Designing a minibinder against a bacterial acetylxylan esterase

A leucine in a surface loop is the landmark of this site on a bacterial acetylxylan esterase. With a second leucine beside it, it forms a greasy patch among charged residues, and a 65-residue minibinder was modelled against it. All the structures and binding outcomes described here came from computation, and none was measured.

Target sequence: MKTILCYGDSNTYGLKSDLLTRYAREERWTGILQKSLGEDYYVIEEGLGGRTTVWDDPIEEYKNGKKYLLPCLDSHKPIDLVIVMLGTNDLKSRFSVTPFDISVSVENIVKTLLKSDAGIDFEPPKVLLVTPVPIHSVGNRELDQMLPNMEERSEMLAEYYQNIAENYHVEYLNPGKEIEVNDTDGIHYTLKGHQQMASVMEKKIREILL

Starting binder sequence: DDDDDDDDDALNEELKEAIESYVPRHVSDDDDDDDAKDLYFRLAFMARQYGSGEKRRLIEYLKEN

This is the structural model for those sequences.
């Protein structure tokens, strides 16, 4: 049985664009993925709404992805593959960081994973770094204030993440614009988007864990 | 058990419904779609930070006002 840890934010959690309710287990991409992979795989859901790479959020408390990472790994080891999809919440204005700063933060996450003993036989797990799907403005005042220049800044992450994956010899996936994002908030996947993400992830996972 | 995770999901669905009922009663008219969306998101953002007790109190307030 291959163990896969999905370490992410609200789109891994399965938050709907109403910002309050969650897609059912069979509707969100991690649950769809578990069903399509079958019993030879175990998909662990570790999505948390608002999770950042390394930043403490003084407003939405307990969102620092780096601080929970090692306890999370210890709770679930041994892990064959860790999938990291983070960075979208880092774009919030209250963190005052650039896409470059986010890339250095993600590099820190990747390095932490590669130094861990959370994999098989106390080796590091395999790592898949995923560029978050770009987000877009829907003209909402509060969202535009919270996520300034969100299209441009979210689109800049891909090149940085690809370079990190190449430099650290970890697997890389950019799901791109094929994943449907709900125009209600411009951030969270539609049901179809979750189905599309599950399909892209399944293909990549089977390639990695041959 | 079923009373932890299922209760949270049901509570958030009830909260969504309470906000959706409240918002039309507290914007000027149907043509102010931006004002309705802003009020919805403000209430949703506030409520995301609440524990279950605070969410239940907010639901009661939204239903009564």
């Amino acid at each position: 049985m291959k163990t896969i840890l999905c370490y992410g934010d609200s789109n891994t959690y399965g938050l709907k664009s109403d910002l309050l309710t969650r897609y059912a287990r069979e509707e969100r991409w991690t649950g769809i993925l578990q069903k399509s992979l079958g019993e030879d795989y175990y998909v662990i859901e570790e999505g948390l709404g608002g999770r950042t790479t390394v930043w403490d959020d003084p407003i939405e408390e307990y969102k620092n992805g780096k601080k929970y990472l090692l306890p999370c790994l210890d709770s679930h080891k041994p892990i064959d593959l860790v999938i990291v999809m983070l960075g979208t919440n880092d774009l919030k204005s209250r963190f005052s960081v650039t896409p470059f700063d986010i890339s250095v933060s993600v590099e820190n996450i990747v390095k932490t994973l590669l130094k861990s003993d959370a994999g098989i036989d106390f080796e590091p797990p395999k790592v898949l770094l995923v560029t978050p799907v770009p987000i877009h403005s829907v003209g909402n005042r509060e969202l535009d204030q919270m996520l300034p220049n969100m299209e441009e800044r979210s689109e800049m992450l891909a090149e940085y993440y690809q370079n990190i994956a190449e430099n650290y010899h970890v697997e890389y996936l950019n799901p791109g614009k094929e994943i449907e994002v709900n125009d209600t908030d411009g951030i969270h996947y539609t049901l179809k988007g979750h189905q599309q993400m599950a399909s892209v992830m399944e293909k990549k996972i089977r390639e990695i864990l041959l | 058990d079923d009373d932890d995770d299922d209760d949270d999901d049901a509570l958030n669905e009830e909260l969504k419904e309470a906000i959706e009922s409240y918002v039309p009663r507290h914007v000027s008219d149907d043509d102010d779609d931006d004002d309705a969306k802003d009020l919805y998101f403000r209430l949703a953002f506030m409520a995301r930070q609440y524990g279950s007790g605070e969410k239940r109190r907010l639901i009661e307030y939204l239903k009564e006002n």

That leucine is the target's Leu19. In the starting model it met the binder's Phe41 and Phe45, both in helix 2, while the target's Leu20 met the binder's Leu15, in helix 1, and Ala44. Each candidate carried several swaps in the binder and was compared with the parent, the best design up to that point.

The first candidate combined E13R, K16N and D38K, and predicted binding was reduced. No reliable pose emerged, so only the old contacts can guide us. The binder's Glu13 had rested on the target's Thr21, and its Lys16 had paired with the target's Asp18. Binder Asp38 had hydrogen-bonded to the target's Asn140 and formed a salt bridge with Arg141, which a lysine might instead repel.

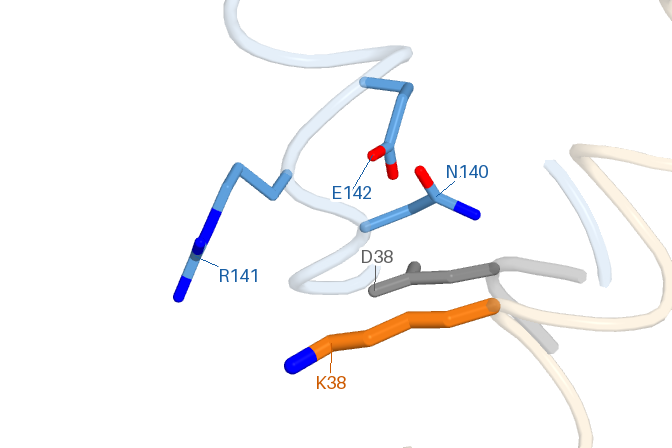
D38K beside the target's Asn140, Arg141 and Glu142, with the old side chain gray, the new one orange and target residues blue. Throughout, dashed lines are the polar contacts of just the one model drawn; the text goes by what most predictions agree on, which may be fewer bonds.

K16T, F41W and F45L together were predicted to be deleterious, and the binder's placement was uncertain. Besides giving up the salt bridge to the target's Asp18, they resized both rings lying on the target's Leu19 and Leu143. A bulkier tryptophan and a smaller leucine may have fitted that patch less well.

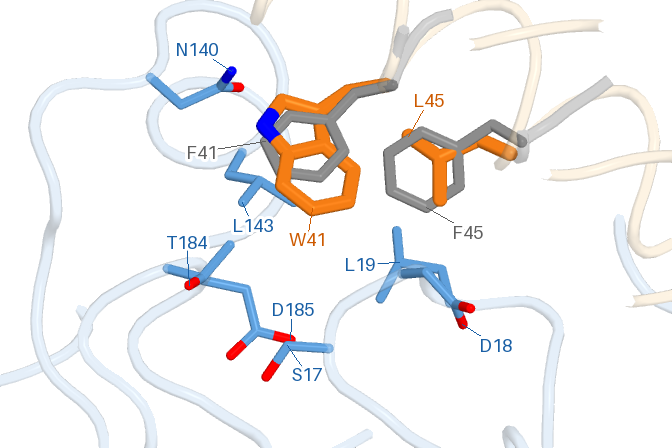
F41W and F45L near the target's Leu19, Asn140 and Leu143.

The calculation strongly disfavored K16R, F41K and Q49K, and gave no dependable pose. Arginine kept the charge at binder position 16, and binder Gln49 had only grazed the target's Ile59. The likeliest culprit was therefore F41K, which put a charge where a ring had covered the target's leucines.

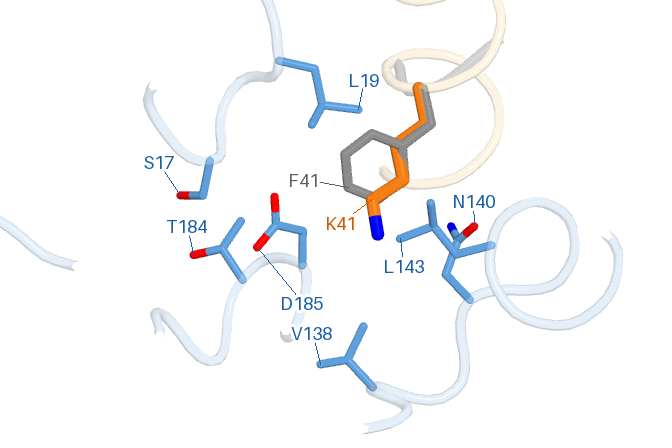
F41K, laid onto the parent's pose, near the target's Leu19, Leu143 and Asp185.

With K16V, I19A, K37E and R48S, the design was much less likely to bind, by the model, and could not be placed with confidence. The binder's Ile19 and Lys37 had been marginal contacts, but its Arg48 had hydrogen-bonded to the target's Leu19 backbone and paired with Glu60. Serine was probably too short for either job, though the four swaps cannot be judged separately.

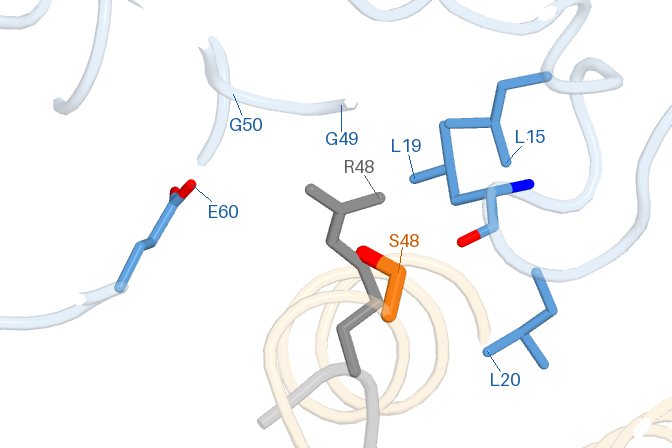
R48S near the target's Leu19, Leu20 and Glu60.

Next came N12R, K16H and D38Y, which reduced predicted binding and left the pose unresolved. The binder's Asn12 had lightly brushed the target's Leu20 and Thr21, so arginine added bulk close to that loop. The other two swaps gave up the salt bridges to the target's Asp18 and Arg141, and tyrosine may also have been too large for its place.

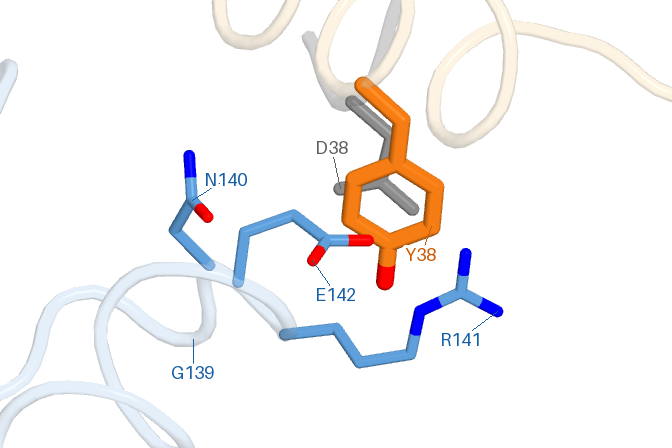
D38Y beside the target's Asn140, Arg141 and Glu142.

N12F, E13Y and R42K were disfavored by the calculation, again without a trustworthy pose. Two aromatic rings replaced polar side chains near the target's Thr21, perhaps crowding the loop. The binder's Arg42 had paired with the target's Glu142, and lysine retained that charge with less reach.

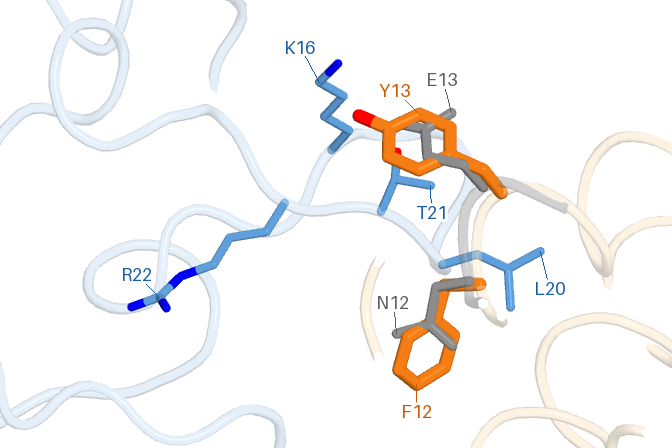
E13Y and N12F near the target's Leu20, Thr21 and Arg22.

For F41N, A44S and A47D, predicted binding was greatly reduced, and no firm pose was found. The binder's Phe41 had covered the target's Leu19, its Ala44 had lain against Leu20, and its Ala47 had just reached that same leucine. All three became polar, a poor match for a hydrocarbon surface that offers nothing to replace their bonds to water.

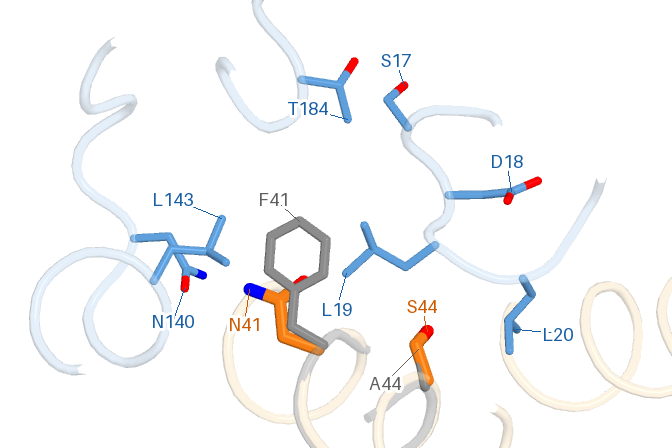
F41N and A44S, laid onto the parent's pose, near the target's Leu19, Leu20 and Leu143.

The set L15G, I19L, D34Y and F41Y was predicted to be strongly deleterious, with the binding geometry left in doubt. Glycine removed the side chain that met the target's Leu20 and may have weakened helix 1, while tyrosine at binder position 41 added a hydroxyl to a largely greasy contact. The other two positions had made only glancing contacts.

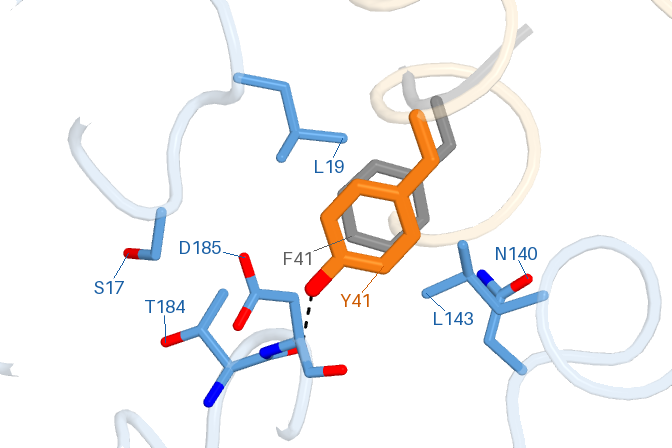
F41Y near the target's Leu19, Leu143 and Asp185.

D38G, F41L and A44F made the design far less likely to bind, by the model, which settled on no clear pose. They removed the side chain paired with the target's Arg141, shrank the one on Leu19 and put a ring where a methyl group had fitted against Leu20. Crowding and a loosened helix 2 are both plausible explanations.

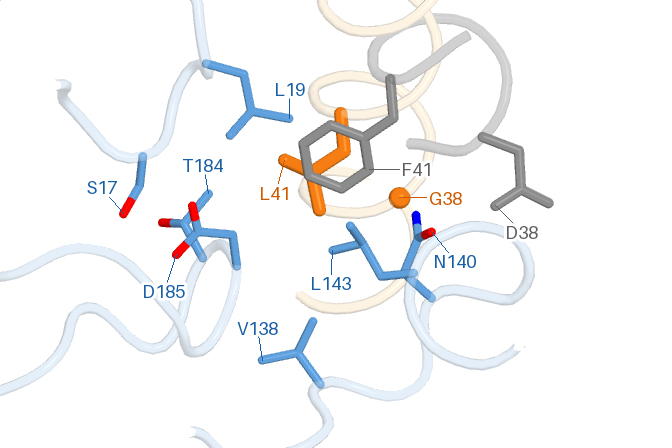
F41L and D38G near the target's Leu19, Asn140 and Leu143.

With D9N, E13A and D38A, predicted binding was greatly improved. The binder's Asp9 had made no lasting contact, whereas Asn9 lay against the target's Arg22 and hydrogen-bonded to its backbone. Binder Ala13 only skimmed the target's Thr21, but neighboring Asn12 now packed against Leu20 and Thr21 and bonded to the Leu20 backbone. Binder Ala38 gave up the hydrogen bond and salt bridge yet still touched the target's Arg141, so those bonds were evidently dispensable.

Helix 2 also sat differently. The binder's Phe45 left the target's Leu19 and Leu143 for Ile59 and Glu60, and its Phe41 lay among the target's Leu19, Glu142, Leu143 and Met146. Smaller, uncharged side chains may have let both helices settle, though no single swap can take the credit. This candidate became the parent.

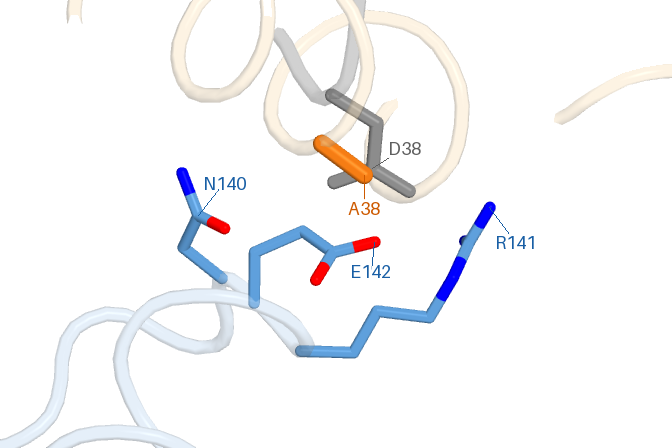
D38A beside the target's Asn140, Arg141 and Glu142.

Introducing D5S, F41M and F45W reduced predicted binding. Binder Met41 kept all of the phenylalanine's partners, and Trp45 hydrogen-bonded to the target's Glu60 and reached Lys92 and Met146. However, binder Ser5 lost the aspartate's salt bridges to the target's Arg22 and Arg28, and the binder's Asn9, Lys37 and Tyr40 each lost a contact. Those losses probably outweighed anything the tryptophan added.

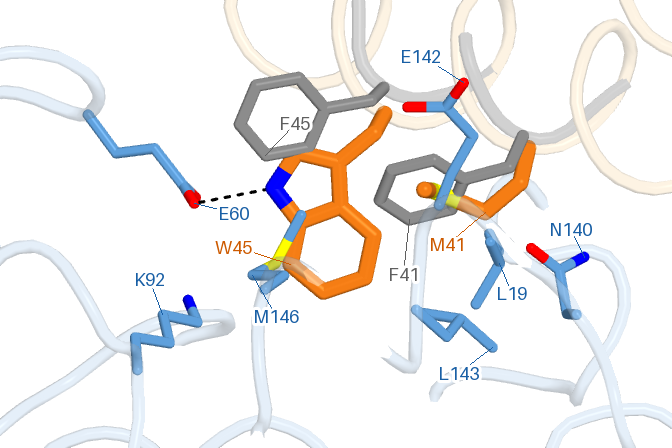
F41M and F45W among the target's Leu19, Glu60, Leu143 and Met146.

D34W, A38N and F45D were heavily disfavored by the calculation. Binder Asp45 put a negative charge next to the target's Glu60, where a ring had packed before, and presumably repelled it. Binder Asn38 found the target's Arg141 backbone, but Lys37 lost its hydrogen bonds to the target's Val138 and Asn140. Binder Trp34, for all its size, made only slight contact with the target's Gly139.

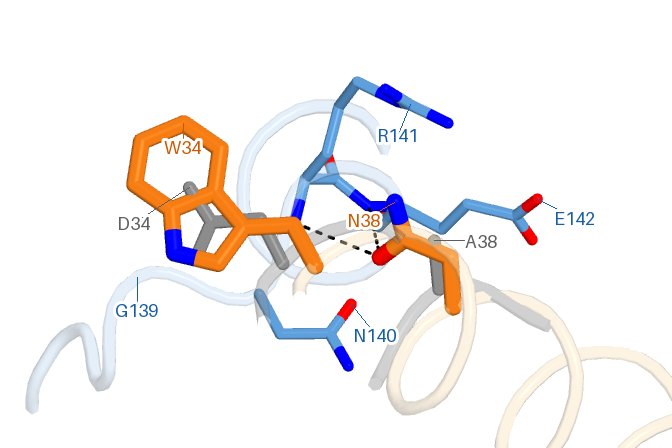
A38N and D34W along the target's Gly139, Asn140, Arg141 and Glu142.

Predicted binding was sharply reduced by N9D, A47V, R48M and Q49M. Restoring aspartate at binder position 9 removed the bond to the target's Arg22 backbone, and the binder's Asn12 and Leu15 no longer packed on Leu20. This suggests that the asparagine's amide, which can donate a hydrogen bond, helped seat helix 1. Binder Met48 also forfeited the salt bridge to the target's Glu60, while Met49 moved onto Ile59 and Val47 remained peripheral.

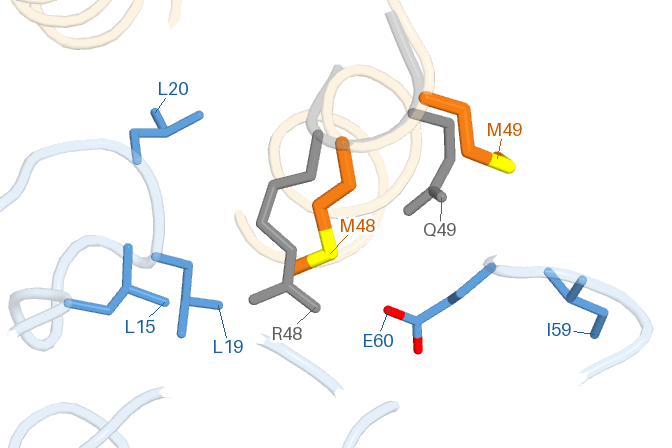
R48M and Q49M near the target's Leu19, Ile59 and Glu60.

A candidate with D2L, A38L and F41I was much less likely to bind, by the model. Binder Leu2 reached the target's Arg25, replacing an aspartate that had sat near the target's like-charged Glu26. But binder Ile41 lost the target's Leu19 and Met146, and Leu38 touched Glu142 in place of Arg141. As with A38N, the binder's Lys37 lost both hydrogen bonds, hinting that larger side chains at position 38 displace this end of the helix.

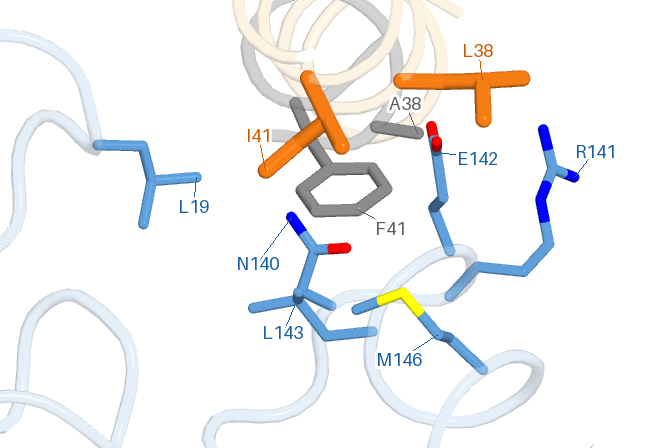
F41I and A38L near the target's Leu19, Arg141, Glu142 and Leu143.

The swaps N9E, A38G, R42Q and A44L were predicted to be highly deleterious, and no reliable pose remained. They removed the amide bonded to the target's Arg22, the methyl group on Arg141 and the positive charge beside Glu142. Like the earlier A44F, leucine may also have been too big for the space beside the target's Leu20.

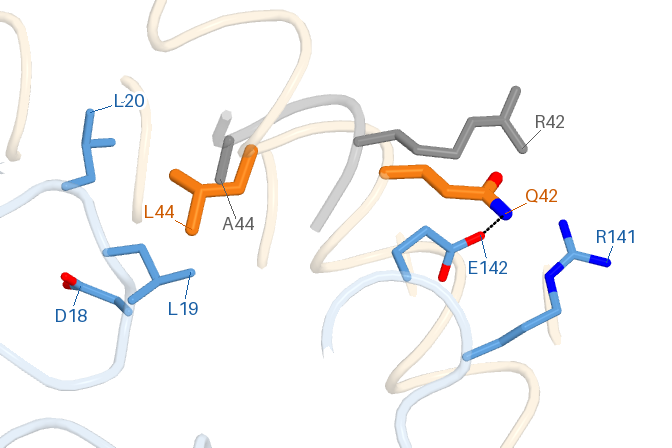
A44L and R42Q near the target's Leu19, Leu20 and Glu142.

D5E, K16V and D34E were favored by the calculation. Binder Glu5, one methylene longer than aspartate, paired with the target's Arg25 as well as Arg22 and Arg28, and binder Asp2 also gained a salt bridge to Arg25. Binder Val16 traded the salt bridge to the target's Asp18 for packing on both Asp18 and Leu20. Binder Glu34 settled against the target's Arg141, and Arg48 regained its bond to the Leu19 backbone. K16V had earlier appeared in a disfavored set, a reminder that a swap cannot be judged by its company. All three were carried into the new parent.

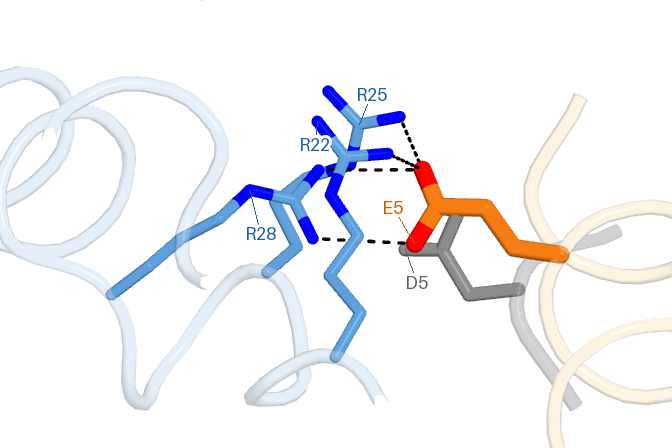
D5E among the target's Arg22, Arg25 and Arg28.

With N12W, V16N, E34Q and Q49K, predicted binding was greatly reduced. Binder Trp12 still lay on the target's Leu20 and Thr21 but lacked the backbone hydrogen bond. Binder Asn16 lost the target's Leu20, and Ala44 lost Leu19, so the hold on the leucine loop seems to have loosened at several points. Binder Gln34, now uncharged, left the target's Arg141 for Gly139, while Lys49 packed on Ile59.

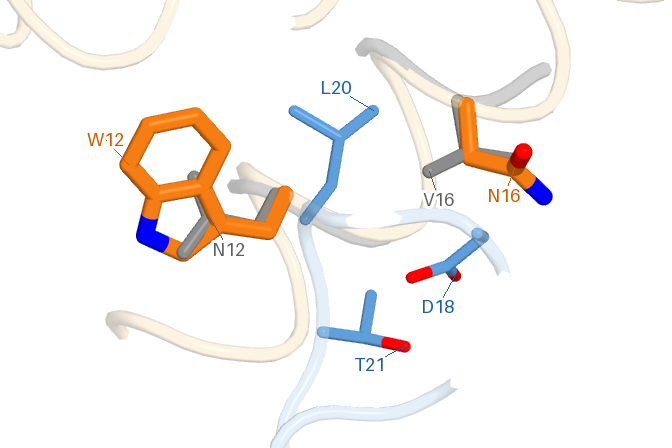
N12W and V16N beside the target's Asp18, Leu20 and Thr21.

The combination of D3S, L43I, F45Y and R48Q was predicted to be beneficial. Where the phenylalanine had only packed on the target's Ile59 and Glu60, binder Tyr45 hydrogen-bonded to Glu60 and Arg94 and packed on Glu60 and Met146. A ring tipped with a hydroxyl suits such a boundary between greasy and charged surface, and it is the likeliest source of the gain. Binder Gln48 preserved the bond to the target's Leu19 backbone, and positions 3 and 43 made no lasting target contact before or after. All four swaps were kept.

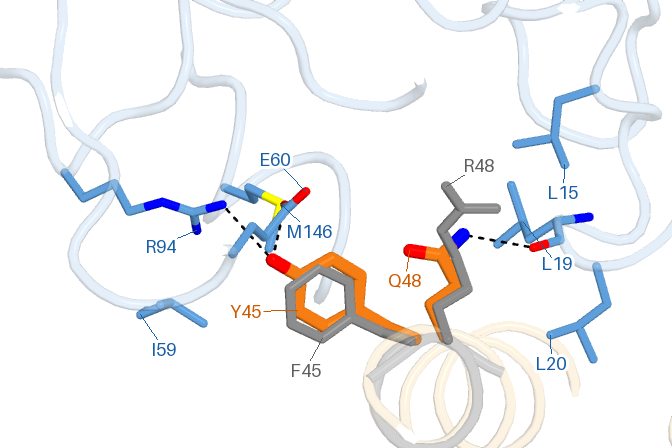
F45Y and R48Q near the target's Leu19, Glu60, Arg94 and Met146.

That candidate was the best of the run, with a confidently modelled interface and predicted binding greatly improved over the start. It carried D3S, D5E, D9N, E13A, K16V, D34E, D38A, L43I, F45Y and R48Q.

Final binder sequence: DDSDEDDDNALNAELVEAIESYVPRHVSDDDDDEDAKALYFRIAYMAQQYGSGEKRRLIEYLKEN

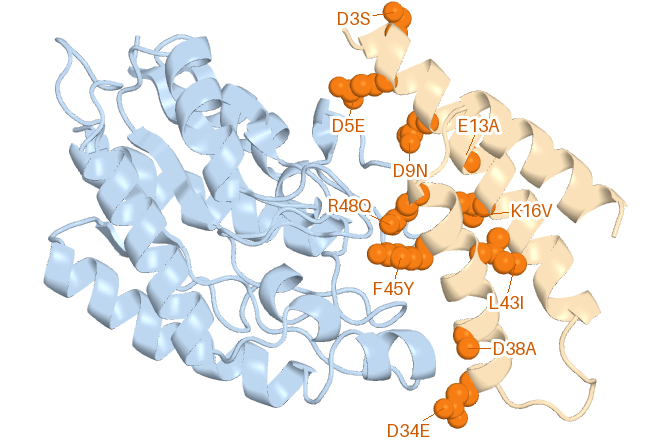
The whole final complex, with the target pale blue, the binder pale orange and the side chains that differ from the start as orange spheres.

The predictions favor a nonpolar center on the target's Leu19 and Leu20, supplied by the binder's Phe41, Leu15, Val16 and a small Ala44. Every candidate that replaced Phe41 was disfavored, although always alongside other swaps. Around that center, they favor side chains that bond to the target's loop backbones: the binder's Asn9, Asn12, Lys37, Tyr40 and Gln48. At the rim, they favor acids at binder positions 2 and 5 for the target's Arg22, Arg25 and Arg28, acids at 34 and 35 for Arg141, Arg42 for Glu142, and Tyr45 for Glu60 and Arg94. Alanine was the preferred residue at binder position 38. The calculations argue against polar groups at binder positions 41 and 44, bulk at 12, 38 and 44, glycine at helical contacts, and an acid at 9 or 45.